The starting design was a 63-residue minibinder whose two helices lay against a largely helical surface of its target, a DNA-binding response regulator from Bacteroidota (possibly just one domain of it). All structures and effects on binding described here came from a predictive model, and none from experiment.

Target sequence: MNEVPAKNILIVEDDDIMLKVVERILKREGYGVEIARDGKEALQKVQDNKYALIITDLMMPYANGFEIISKVNGNAEKRTPVIILSSLGNEDSIMEGFKMGADDFLRKPVMVGELVIRVKRLIDQNK

Starting binder: QSERFSARDRERLARYLEYFKENEEENREYYRNNLGLSESEEKSLERLFRDFPEDLEDLLREQ

The binder's first helix ran from target I17 past M111 and V112 toward R121. Its second helix covered target V21, I25 and I117 and formed salt bridges with target R24, R28, E29 and R121. Each step introduced mutations into the running best binder and was judged against it.

## Step 1: Q1->S and L35->M

Q1, at the binder's N terminus, had no lasting target contact, while L35, ending the first helix, made a backbone hydrogen bond to target R121. The pair was favored by the calculation and became the running best. S1 stayed free, whereas M35 kept the bond and also lay against target E114, I117 and R118. Flexible methionine may have fitted this patch better, but neither mutation was tested alone.

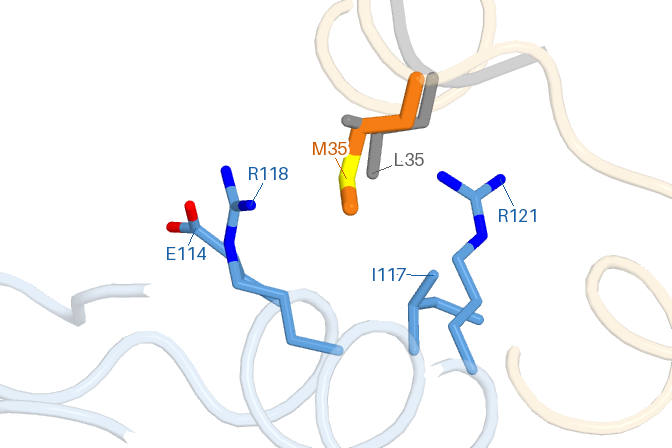
L35->M, with the old side chain gray, the new one orange, and target E114, I117, R118 and R121 blue. Here and below, any dashes link polar atoms that lie close in one sampled model; the description keeps to bonds found in a majority of the models.

## Step 2: F5->E and M35->Q

F5, in the opening loop, rested on target I17 and K20, and M35 held the contacts just described. Predicted binding was about the same, so the running best stood. E5 left the target and Q35 only grazed target R121, but binder Y19 reached target P109 and M111. Either the lost packing mattered little or gains elsewhere offset it.

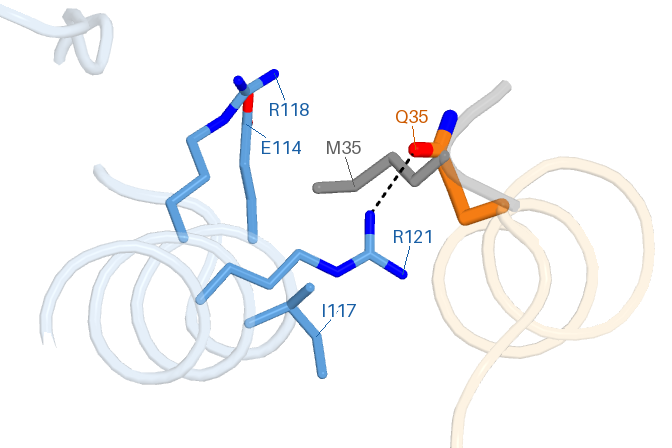
M35->Q beside target E114, I117, R118 and R121.

## Step 3: Y16->I and L59->I

In the first helix, Y16 touched target V112 and hydrogen-bonded to the backbone of target V110. In the second, L59 leaned on target K20 and R24. This variant came out ahead in the prediction and was carried forward. I59 kept the same partners, while I16 merely brushed target I17. These contacts did not explain the gain.

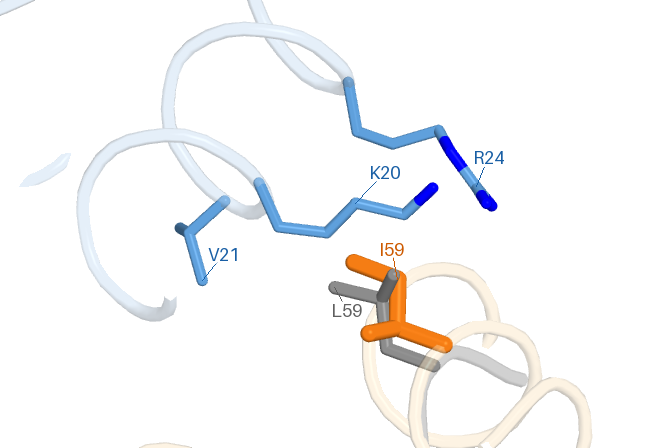
L59->I near target K20, V21 and R24.

## Step 4: R12->K and L48->A

R12, in the first helix, formed a salt bridge with target D15 and touched target I17; L48, in the second, met target V112. The mutations were predicted to be harmless but were not kept. K12 preserved both contacts, as its similar charge and length allowed, and A48 met target V116 instead. A large side chain at 48 therefore seemed dispensable.

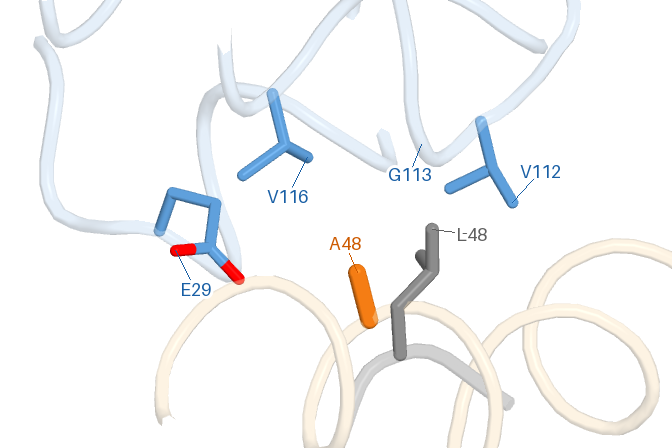
L48->A among target E29, V112, G113 and V116.

## Step 5: R12->F and F52->L

R12 paired with target D15, and F52, in the second helix, spanned target V21, I25 and V112. By the model, the variant was less likely to bind, and it was dropped. F12 touched target I17 but could not form the salt bridge, and L52 reached only target I25. Lost charge pairing, poorer coverage of the hydrophobic patch, or both could have been responsible.

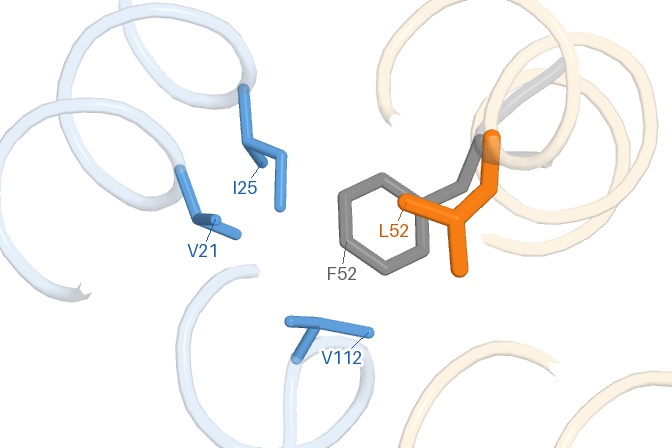
F52->L facing target V21, I25 and V112.

## Step 6: D9->E and Y30->K

Along the first helix, D9 contacted target I17 and Y30 contacted target M111. The calculation showed no clear preference, leaving the running best unchanged. E9 still touched target I17 but sat near the like charge of target D16, and K30 had no regular partner. The Y30 contact was apparently expendable.

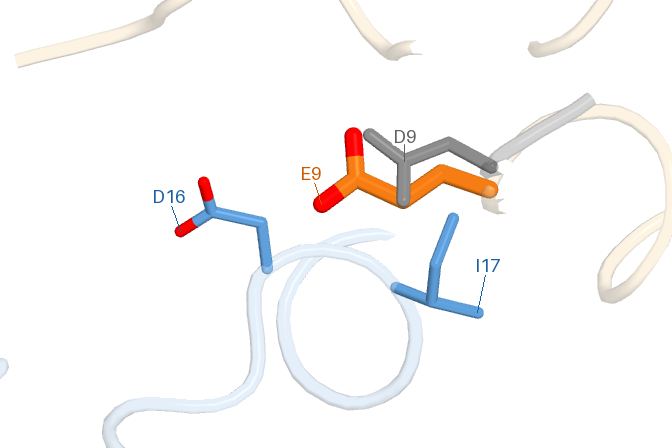
D9->E next to target D16 and I17.

## Step 7: F5->M and L37->Q

F5 lay on target I17 and K20, and L37, in the loop between the helices, covered target I117. The combination was predicted to weaken binding and was set aside. M5 retained only target I17, Q37 lost contact, and the binder shifted on the target. Since F5->E had been tolerated, the polar residue at 37 was the likelier cause.

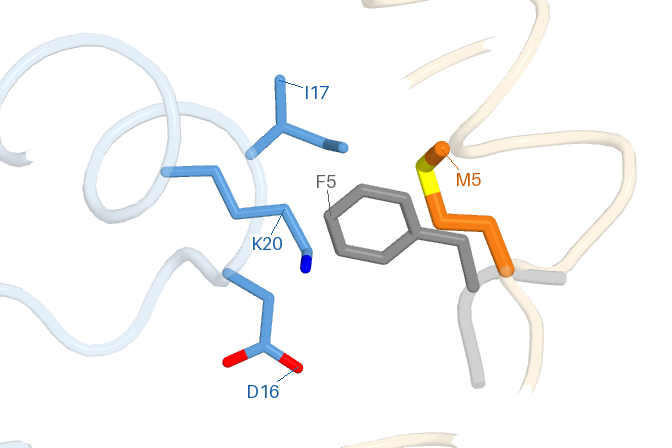
F5->M near target D16, I17 and K20.

## Step 8: M35->Q and S44->H

M35 sat against target E114, I117 and R118, while S44, in the second helix, hydrogen-bonded to target K120. The pair was strongly disfavored by the calculation and discarded. The model could not place the binder reliably, so new contacts were unknown. Q35 had been tolerated in step 2, which cast suspicion on H44, perhaps too bulky for serine's place, although the surrounding sequence also differed.

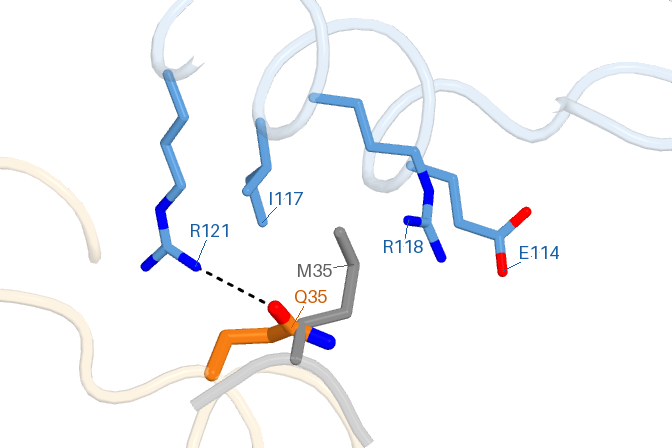
M35->Q shown with target E114, I117, R118 and R121.

## Step 9: R12->K, S40->Y and I59->D

R12 bridged to target D15, S40 near the start of the second helix hydrogen-bonded to target K120, and I59 touched target K20 and R24. The variant fell far behind in the prediction and was rejected. No dependable binding arrangement emerged. With K12 tolerated earlier, the likelier causes were a bulky ring at 40 or a charge replacing hydrophobic packing at 59.

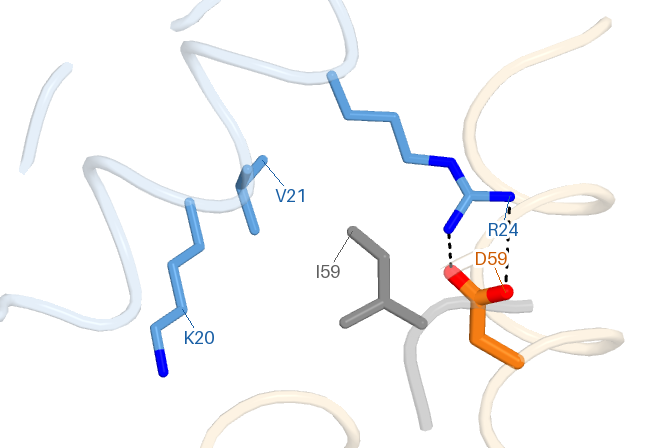
I59->D beside target K20, V21 and R24.

## Step 10: S40->D, F52->L and D55->N

All three sites lay in the second helix. S40 bonded to target K120, F52 covered the patch around target I25, and D55 touched target R24 while pairing with target R28. Together the mutations were predicted to be very harmful, and none was kept. The binder's position became uncertain. Shrinking residue 52 while neutralizing 55 may have undermined neighboring contacts, though D40 could also have contributed.

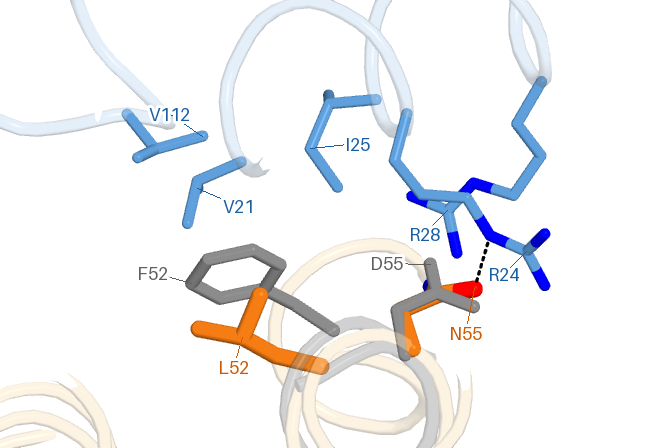
F52->L and D55->N with target V21, R24, I25, R28 and V112.

## Step 11: E24->Y

Binder E24, in the first helix, had no consistent contact with the target. Its replacement was predicted to strengthen binding and gave a new running best. Y24 itself only skimmed target M111, but binder Y19 and F20 took over contact with that methionine from Y30 and Y31, and Y31 gained target I117. The benefit belonged to this single mutation and plausibly arose through rearranged neighbors.

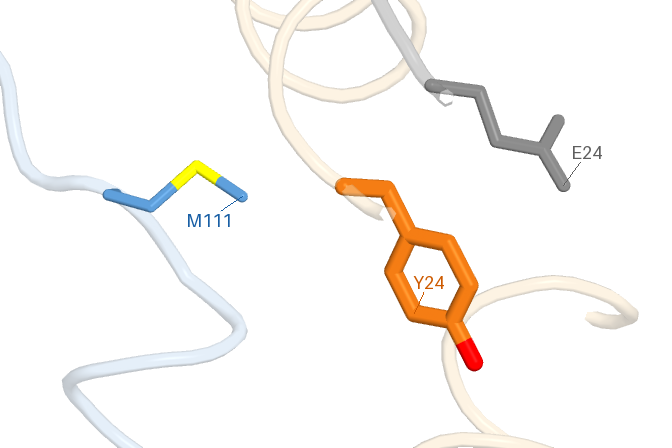
E24->Y near target M111.

## Step 12: Y31->M and F49->H

Y31, in the first helix, lay against target E114 and I117 and hydrogen-bonded to target R118. F49, in the second, had no stable target partner. The calculation favored the pair, and both were retained. M31 settled on target G113 and E114, H49 lightly touched target V112 and G113, and binder M35 regained contacts with target R118 and R121. A slimmer residue at 31 may have eased the fit, though its share could not be separated from that of H49.

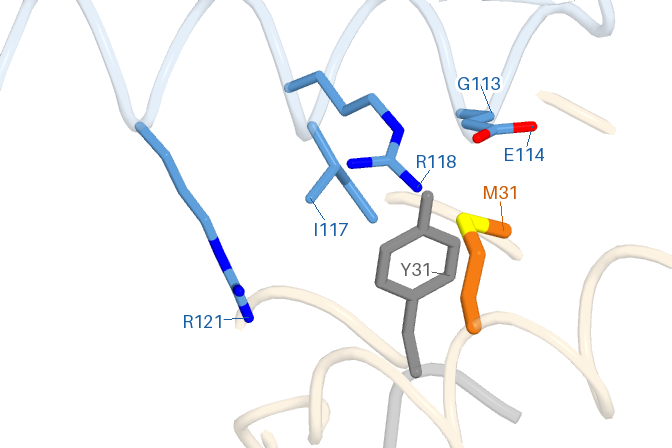
Y31->M among target G113, E114, I117, R118 and R121.

## Step 13: R12->K, R50->F and E62->A

R12 paired with target D15. In the second helix, R50 made no regular target contact, and E62 formed a salt bridge with target R24. This set came out behind in the prediction and was not adopted. K12 kept target I17 but this time lacked the salt bridge, and neither F50 nor A62 engaged the target. Lost charge pairing was one possible cause, and an unused hydrophobic ring another.

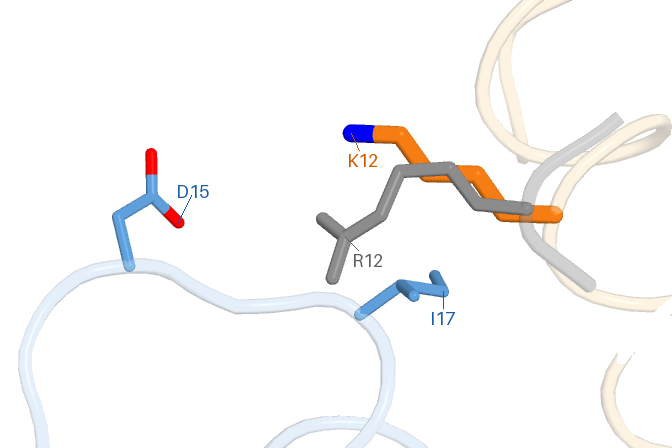
R12->K beside target D15 and I17.

## Step 14: Y24->F, L37->D and I59->V

Y24 grazed target M111, L37 covered target I117, and I59 now rested on target V21 and R24. The model made this variant far less likely to bind, so the running best stayed. No trustworthy complex was available for inspection. As in step 7, a polar replacement for L37 accompanied a decline, suggesting a preference for hydrophobic character there without clearing the other mutations.

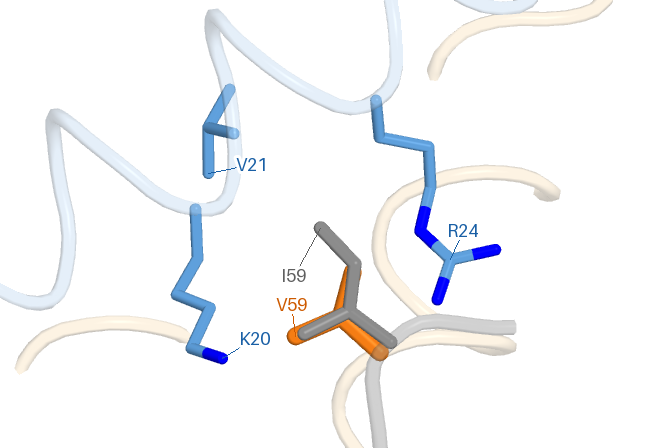
I59->V facing target K20, V21 and R24.

## Step 15: Y24->I, D51->Y and E62->D

Y24 had marginal contact with target M111, as did D51, in the second helix, with target R28. E62 paired with target R24. Weaker binding was predicted, and the mutations were dropped. I24 still skimmed target M111, Y51 lay against target R28, and D62 lost the salt bridge, presumably for lack of reach. Less negative charge close to the target's arginines may have contributed.

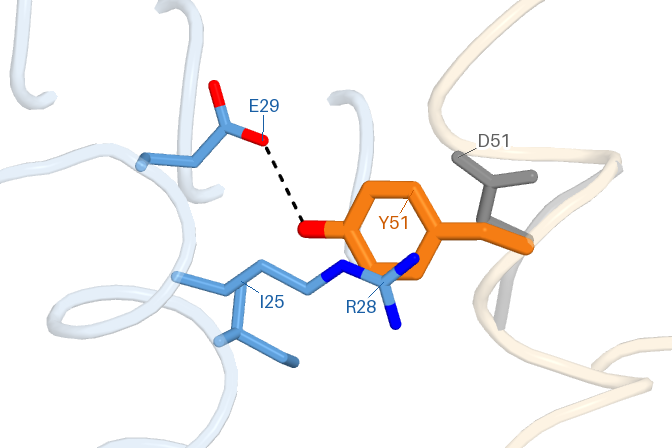
D51->Y near target I25, R28 and E29.

## Step 16: F20->N, D51->E and P53->V

F20, in the first helix, touched target V112. D51 scarcely reached target R28, and P53, within the second helix, had no persistent target contact. The set was predicted to be helpful and became the running best. N20 hydrogen-bonded to the backbone of target V110 and V112 and contacted target M111. E51 formed a salt bridge with target R28, despite the nearby negative charge of target E29, while V53 stayed off the interface and binder E62 lost its salt bridge. The new polar contacts may have helped, as may removing a proline, which interrupts helical hydrogen bonding.

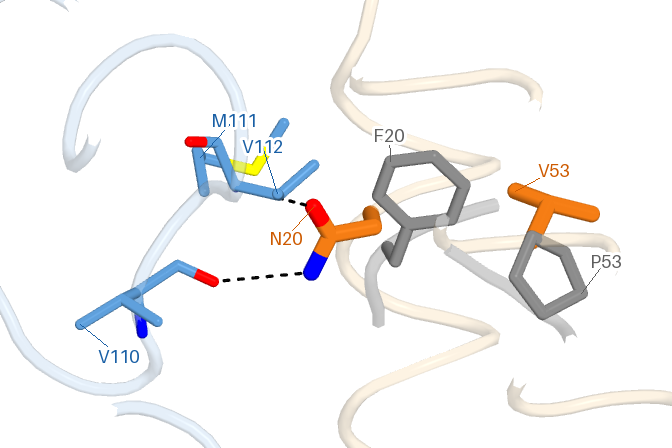
F20->N and P53->V with target V110, M111 and V112.

## The final design

The design from step 16 was the overall best and came out far ahead of the start in the prediction, with a confidently modelled interface. It carried Q1->S, Y16->I, F20->N, E24->Y, Y31->M, L35->M, F49->H, D51->E, P53->V and L59->I.

Final binder: SSERFSARDRERLARILEYNKENYEENREYMRNNMGLSESEEKSLERLHREFVEDLEDILREQ

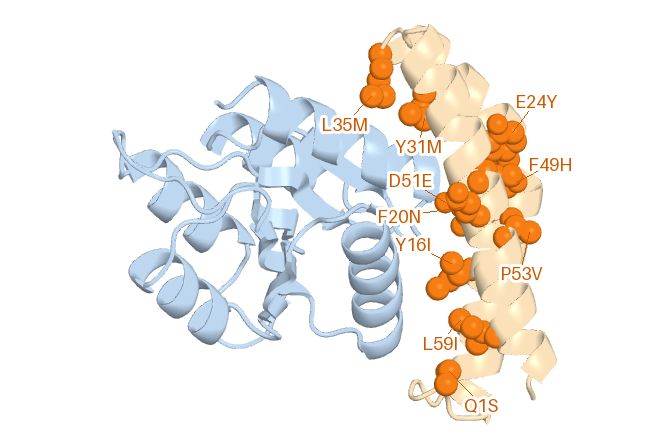
The final complex, with the target pale blue, the binder pale orange, and side chains that differ from the start as orange spheres.

## What this target wants from a binder

The predictions favored hydrophobic coverage bordered by matching charges. In the best design, binder F52 covered target V21, I25 and V112, binder F5 and L13 met target I17, and binder M31 and L45 met target I117. Binder M35 and I59 lay along target arginines. Around this packing, acidic binder residues 41, 51 and 55 paired with target R121, R28 and R24, while binder arginines 12 and 47 paired with target D15 and E29.

Near the target's loop from P109 to M111, the favored binder offered packing from Y19 and an amide at 20 to bond with the target backbone. It also carried Y24, the only mutation whose predicted benefit was shown in isolation.

The calculations argued against a smaller side chain at binder position 52, polar residues at 37, bulky replacements for the serines at 40 and 44, and aspartate at 59. Each of these cautions remained an inference, because the mutations behind it came together with others.